Mutating a minibinder against a carboxypeptidase regulatory-like domain-containing protein

Our target is a carboxypeptidase regulatory-like domain-containing protein, with this sequence: MPIITKPSSIPLATLLAGIALAGCQDSGPAIAPVSGTVTHHGKAVPNLTINFIPNNGRPSWGMTDSSGYYWLHWDEDHDGAEVGTHQVSVAFVPGSQGAESGRTKTPPATPAEQTAISSKYGIEKSPLILEVKPGSQTIDLKLD

We start from this minibinder: NHFFKKVWHMLQKMSEEELEKLKNILERMMRELEEHGGDEDVELTVKQIYNWVIIALRYLEKQ

Predicted structure:
């Protein structure tokens, strides 16, 4: 019996069309890579967690290294944040827990600096409302 | 760092009931640290996890 139909091509074409339609409809949120540097009065701030909290959707987080550099994690497999408006807040972690990728070792924030930053930019009071745009971007945080 | 990364992902998978229980535990720990003092690293860690519990609860409320 010669090949009268190509069953693999028919089921495959139907499957591919179904995947394409589902992909367009269920593509999920747009995620953009985000990184940046955090400063306070011009000095980099190490050992700081950064929370990007969208109006609707999954929060992202990062942690500054010894140079004050951070990048965001979205889930276990993806880095970045959802495109859209975010409330951004910060919190300090112990120095042993900071990110390790910095090339310059900035002294830790003093207790007074930690209090000033946390009281203004913590989860309850942070005034930071930022837009995450499509595509890779740098978002520097000046916590003055 | 692997510790806070693991904690973040674990908290995002917890139920509202589990998060509320953890919230209450962390609030008690913060009160005890305020009243009796404690290691600064422990205090920072507890406060960081507490903030993330609040974020996780707010995320669940919006779903």
């Amino acid at each position: 019996m010669p090949i009268i139909t190509k069953p693999s091509s028919i089921p495959l074409a139907t499957l591919l069309a179904g995947i394409a339609l589902a992909g367009c409809q269920d593509s999920g949120p747009a995620i953009a890579p985000v990184s940046g540097t955090v400063t306070h009065h011009g000095k980099a701030v190490p050992n700081l967690t950064i929370n990007f909290i969208p109006n609707n959707g999954r929060p992202s987080w990062g942690m500054t290294d010894s140079s004050g550099y951070y990048w965001l994690h979205w889930d276990e497999d993806h880095d970045g944040a959802e495109v859209g408006t975010h409330q951004v807040s910060v919190a300090f972690v112990p120095g042993s827990q900071g990110a390790e990728s910095g090339r310059t070792k900035t002294p830790p924030a003093t207790p007074a600096e930690q209090t000033a930053i946390s009281s203004k930019y913590g989860i309850e009071k942070s005034p930071l409302i930022l837009e995450v745009k499509p595509g890779s971007q740098t978002i520097d945080l000046k916590l003055d | 760092n692997h510790f806070f990364k693991k904690v973040w992902h674990m908290l995002q998978k917890m139920s509202e009931e589990e998060l509320e229980k953890l919230k209450n535990i962390l609030e008690r720990m913060m009160r005890e640290l305020e009243e009796h003092g404690g290691d600064e690293d422990v205090e920072l860690t507890v406060k960081q996890i507490y903030n993330w519990v609040i974020i996780a609860l707010r995320y669940l409320e919006k779903q």

Every structure and outcome here is a model's prediction, and none comes from an experiment.

We begin with F3L, in the binder's first helix. This variant is predicted to bind far less avidly than the starting design, our reference. F3 only grazes the target's Q97, yet with leucine the binder has no reliable placement. So faint a contact doesn't explain so large a loss.

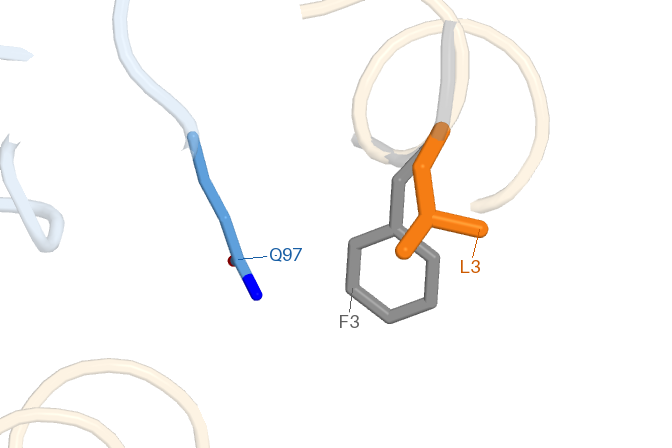
F3L beside the target's Q97, with the old side chain in gray, the new one in orange and the target's residue in blue. Each close-up shows one of several predicted models, with close polar atoms joined by dashes; the text counts only contacts that most of the models share.

Should I55M be adopted, in the third helix, we expect the target to be held more weakly. Isoleucine and methionine both rest against the target's N51, I53, P59 and I123. Nearby, the binder's own N51 gains contact with that I123, while the binder's R58 loses it. Perhaps the stiffer, branched isoleucine fits this largely nonpolar patch better.

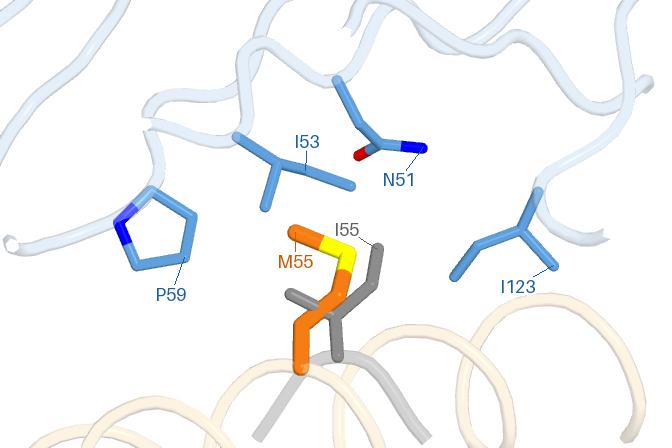
I55M among the target's N51, I53, P59 and I123.

Introduced a turn further along, Y59D is a large predicted setback for binding. The tyrosine lies across the target's G57, R58 and P59, and with aspartate no convincing complex forms. A short, charged side chain probably cannot cover that loop as a broad ring does.

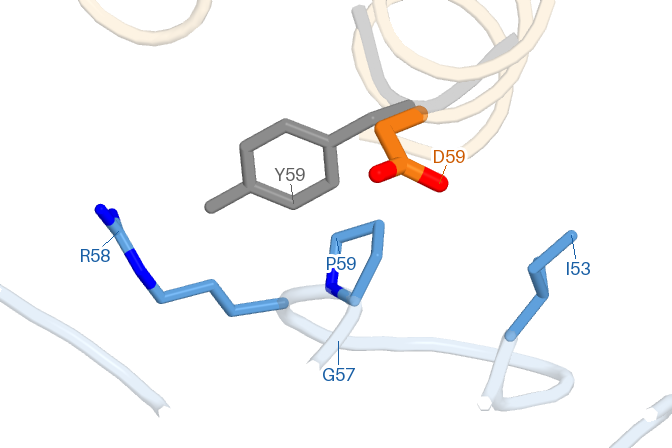
Y59D laid onto the reference's pose, with the target's I53, G57, R58 and P59.

Back in the first helix, the W8T variant is expected to bind much less avidly than the reference. W8 sits against the target's P59, S60 and W61, whereas threonine leaves the binding mode uncertain. Proline and tryptophan make good partners for an aromatic ring, and threonine offers them little surface.

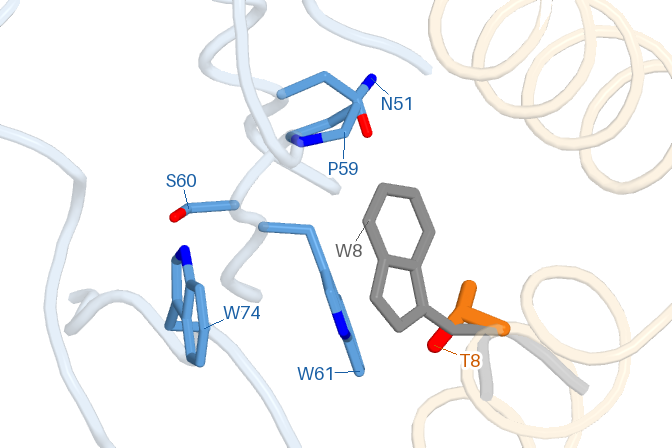
W8T with the target's N51, P59, S60, W61 and W74.

If we adopt Q48R, in the third helix, the modelled hold on the target becomes far weaker. Q48 hydrogen-bonds to the target's T49 and nestles against both T49 and V93. The arginine candidate can't be placed with confidence, possibly because this spot cannot accommodate the extra length and charge.

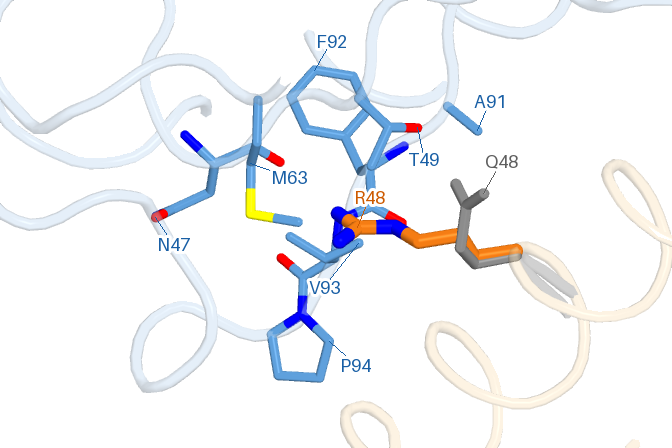
Q48R laid onto the reference's pose, near target residues including T49, A91 and V93.

Placed in the first helix, K13L is a setback for predicted binding. K13 forms a salt bridge with the target's E76, while leucine finds no lasting partner. That suggests the charge pair is useful.

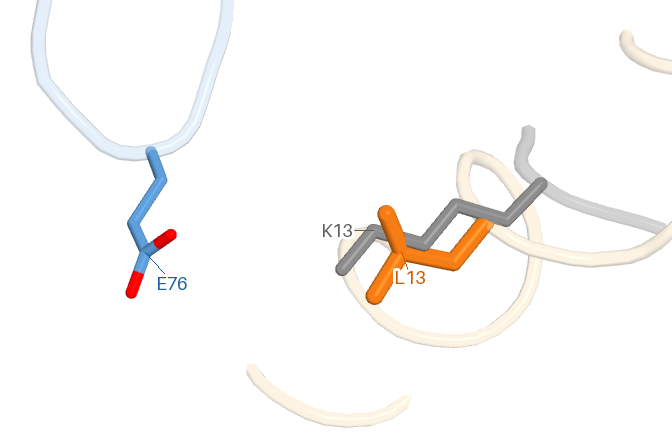
K13L beside the target's E76.

The L44N variant, in the third helix, is predicted to bind far less avidly than the reference. L44 leans on the target's V93 and P94, and with asparagine the binder finds no dependable position. Those nonpolar side chains presumably offer an amide nothing in exchange for the water it must shed.

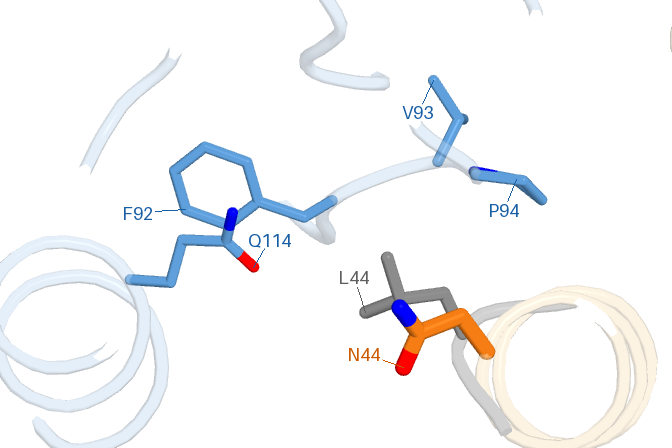
L44N with the target's F92, V93, P94 and Q114.

Should we take W8L instead, the target is expected to be held much more weakly. Leucine is hydrophobic, but as with threonine, the contacts with the target's P59, S60 and W61 give way to an uncertain complex. The position seems to need tryptophan's size or flat shape as well.

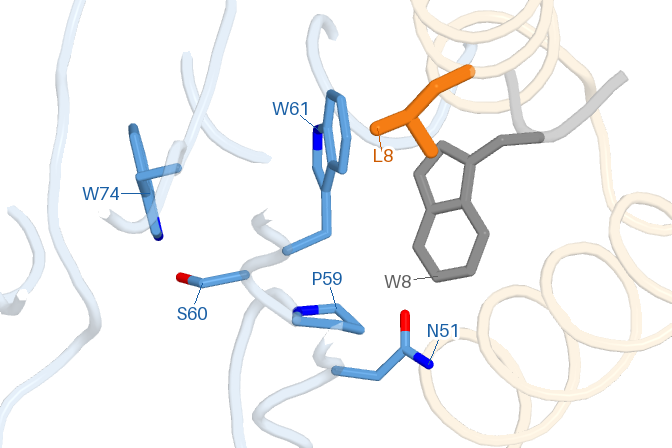
W8L with the target's N51, P59, S60, W61 and W74.

Introduced into the third helix, T45D is a severe setback for computed binding. T45 just brushes the target's P94, and the aspartate candidate has no trustworthy placement. A charge beside that proline may be costly, but the contacts leave the cause open.

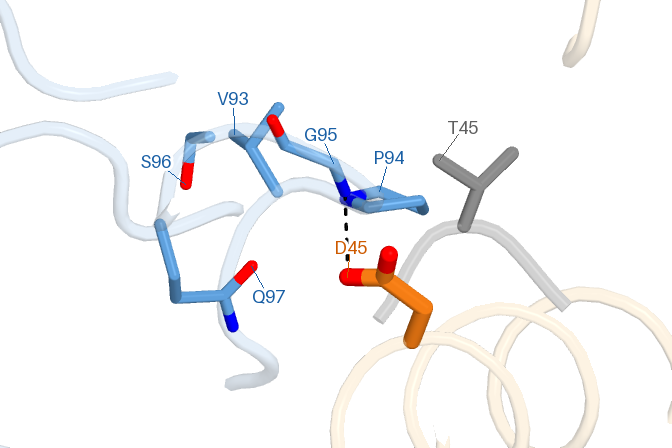
T45D beside the target's stretch from V93 to Q97.

The F3I variant is expected to bind less avidly than the reference. Phenylalanine's light touch on the target's Q97 disappears, and isoleucine makes no persistent contact. Since leucine also loses here, the ring may support the binder's own fold, though that is a guess.

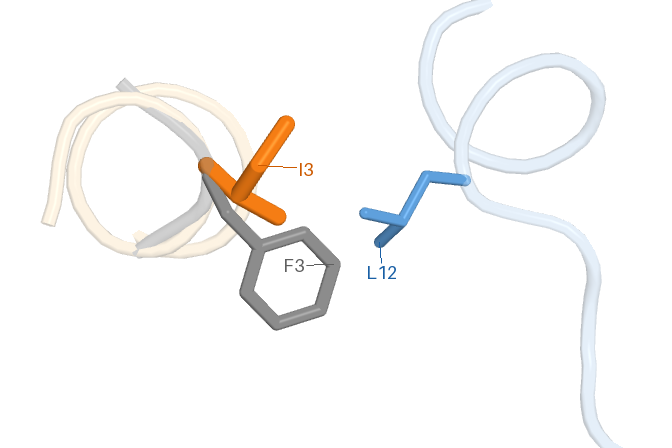
F3I with the target's L12, the old binder laid onto the new pose.

With I55V adopted, the predicted grip on the target is far weaker. Valine keeps the target's I53 and P59 but no longer reaches its N51 and I123. Methionine keeps them all and costs less, so reach appears to matter most here, and shape next.

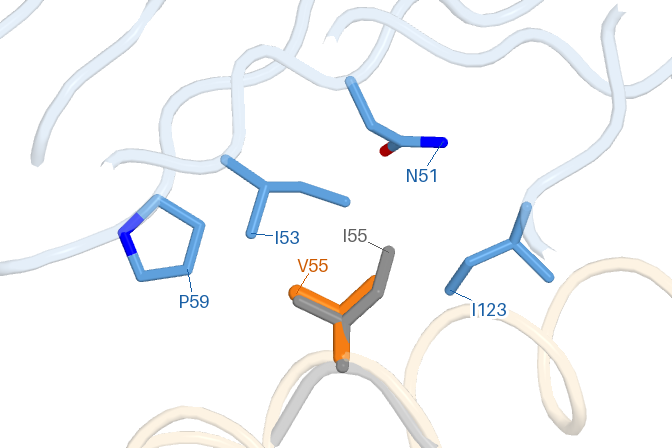
I55V among the target's N51, I53, P59 and I123.

In this binder, Y59Q is a large setback for modelled binding. Where tyrosine covers the target's G57, R58 and P59, glutamine touches its I53 and P59 and hydrogen-bonds to the backbone of its P54 and G57. Those bonds apparently don't repay the loss of the ring, which fits what we saw with aspartate.

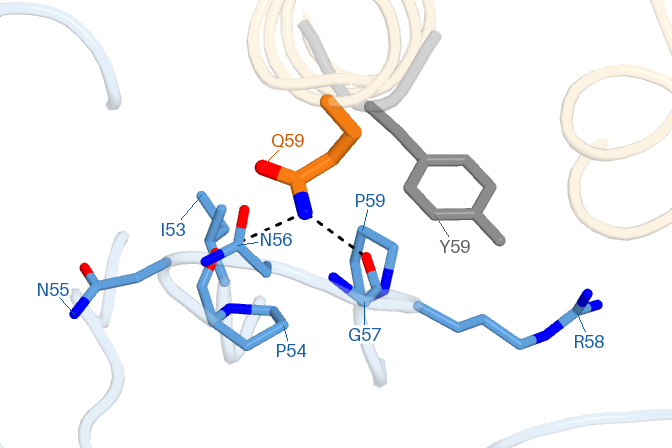
Y59Q along the target's stretch from I53 to P59.

The L44R variant is computed to bind much less avidly than the reference. Leucine's fit against the target's V93 and P94 is replaced by no well-defined arrangement. As with asparagine, a polar group seems unwelcome against this nonpolar surface.

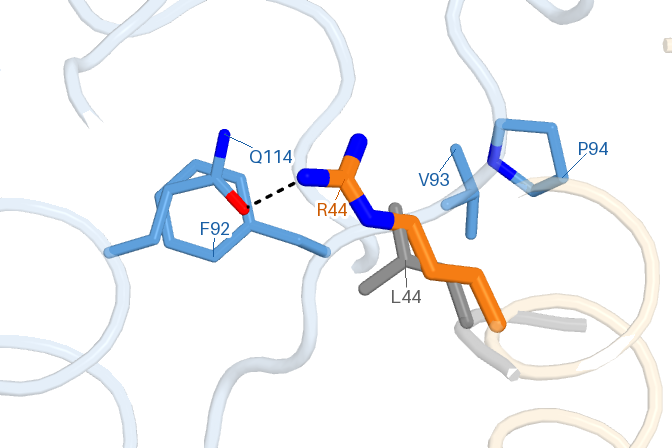
L44R with the target's F92, V93, P94 and Q114.

Should K5F be adopted, in the first helix, we predict a weaker hold on the target. Lysine lies against the target's W61, and phenylalanine keeps that contact and adds the target's H73. The added contact doesn't account for a loss. Perhaps lysine's positive charge, which can interact favorably with an aromatic ring, is worth more.

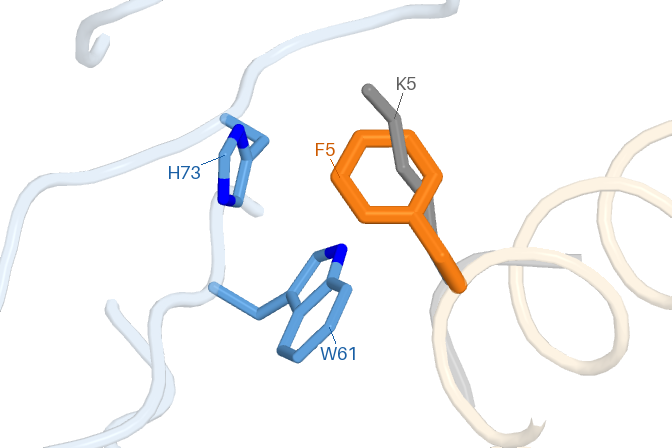
K5F beside the target's W61 and H73.

Brought into the reference, L44K is a predicted setback for binding. Like leucine, lysine meets the target's V93 and P94, and it adds a hydrogen bond to the target's Q114. Its hydrocarbon stem may partly stand in for leucine, which could be why it costs less than asparagine or the bulkier-tipped arginine.

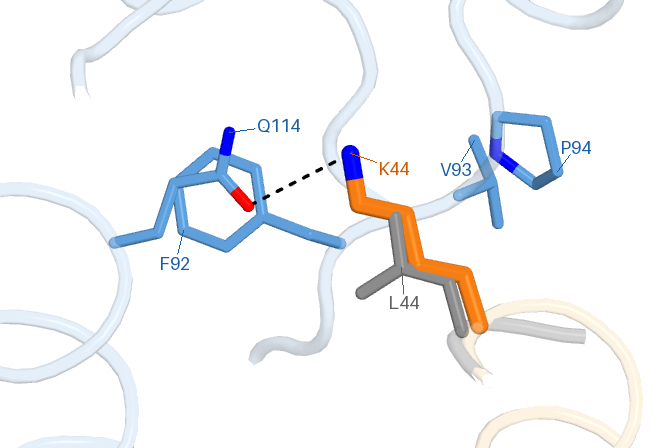
L44K with the target's F92, V93, P94 and Q114.

The N51Q variant, in the binder's third helix, is predicted to bind more avidly than the reference, which is still the starting design. The asparagine only skims the target's A91 and I123, whereas glutamine settles against I123. An extra methylene seems to give the same amide chemistry the reach it needs. We carry N51Q forward in a new reference.

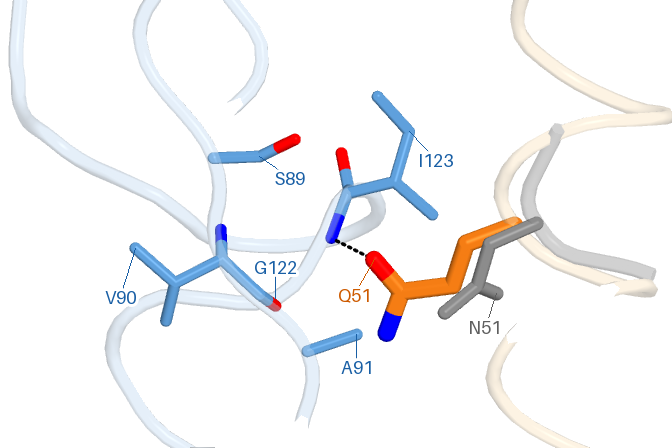
The binder's N51Q with the target's S89, V90, A91, G122 and I123.

Should W52Q be added next door, the target is expected to be held more tightly. W52 presses on the target's T49 and W61 and hydrogen-bonds to the target's N51, while glutamine here hardly reaches W61. In the binder's first helix, K5 and W8 both gain contact with the target's H73, K5 with a hydrogen bond, and W8 leaves the target's P59. The local losses don't explain a gain, but removing a bulky ring may let that helix settle differently. The reference now carries N51Q and W52Q.

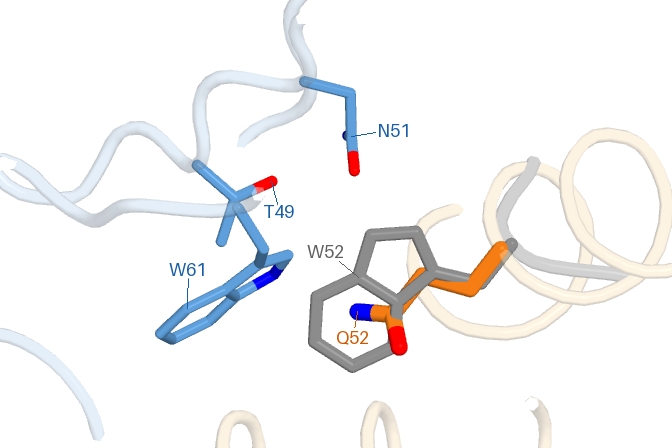
W52Q with the target's T49, N51 and W61.

Introduced into the first helix, H9F is an improvement for predicted binding. Histidine touches the target's D75 and E76, and phenylalanine extends that contact to the target's H73 and W74. The binder's W8 meanwhile regains the target's P59 and gives up S60, H73 and W74. The larger, nonpolar ring plausibly suits the aromatic part of this stretch better. H9F joins the reference.

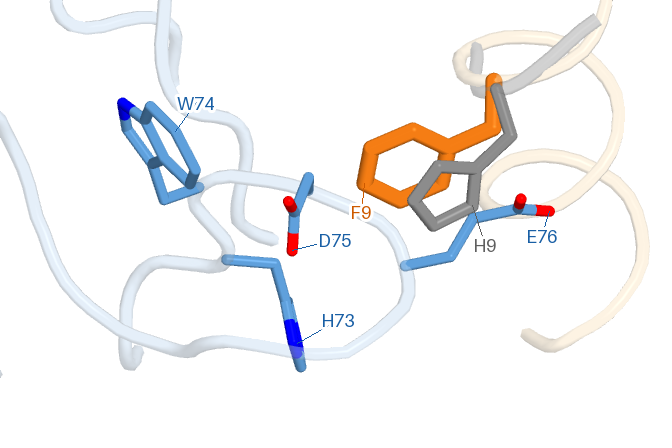
H9F with the target's H73, W74, D75 and E76.

The K5E variant is expected to bind less avidly than this reference. Glutamate still lies against the target's W61 and H73, but lysine's hydrogen bond to H73 is gone. The binder's H2 picks up the target's M63, while the binder's Q52 loses a hydrogen bond that it makes in the current reference to the target's N51. Together with K5F, this suggests that lysine's charged, hydrogen-donating tip matters, and K5 stays.

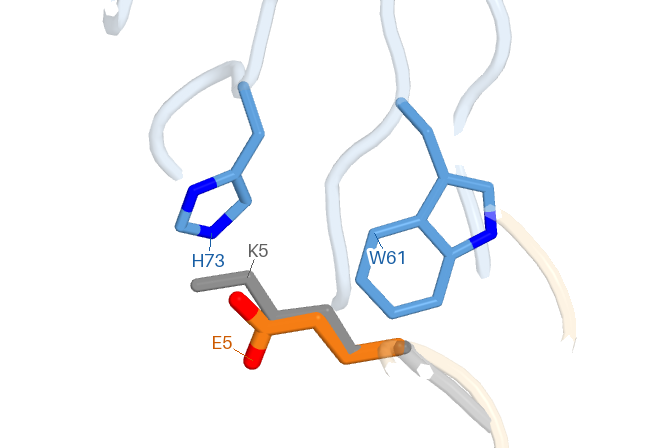
K5E beside the target's W61 and H73.

The best design overall therefore carries the mutations H9F, N51Q and W52Q. Its interface is modelled with confidence, and it is predicted to bind far better than the start. Here is its sequence: NHFFKKVWFMLQKMSEEELEKLKNILERMMRELEEHGGDEDVELTVKQIYQQVIIALRYLEKQ

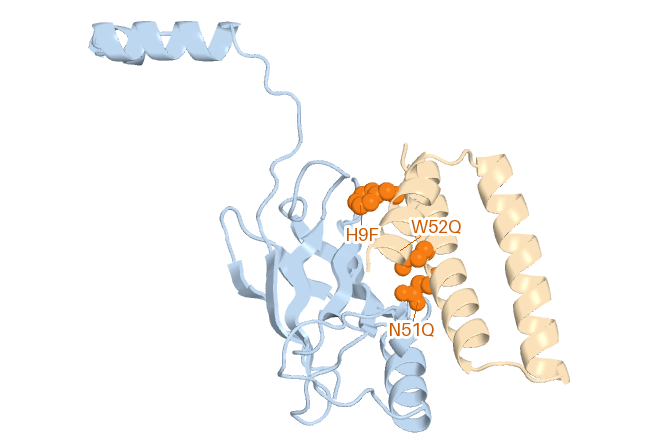
The whole final complex, with the target in pale blue, the binder in pale orange and the side chains that differ from the start as orange spheres.

So what does this target want from a binder? Along the first helix, the predictions favor tryptophan at position 8 against the target's P59 and W61, and phenylalanine at 9 across the target's H73 to E76. They favor lysine at 5, by the target's W61 and H73, and at 13, paired with its E76. They also prefer phenylalanine at 3, for reasons the contacts don't reveal.

Along the third helix, they favor leucine at 44 on the target's P94, isoleucine at 55 spanning its N51, I53, P59 and I123, and tyrosine at 59 over its G57 to P59 loop. In between, they favor glutamines. In the final model, the binder's Q48 rests on the target's T49, A91 and V93, Q51 hydrogen-bonds to the target's S89 and the backbone of V90 and I123, and Q52 hydrogen-bonds to the target's N51. The binder's N1, F4, D41, R58 and K62 also touch the target, but no candidate tests them.

The predictions argue against giving up the rings at 3, 8 and 59, shortening or straightening the side chain at 55, and replacing the lysines at 5 and 13. They also disfavor polar residues at 44, aspartate at 45 and arginine at 48. And they caution us against trusting a new contact on its own, since Y59Q, K5F and L44K each find new partners and are still predicted to bind more weakly.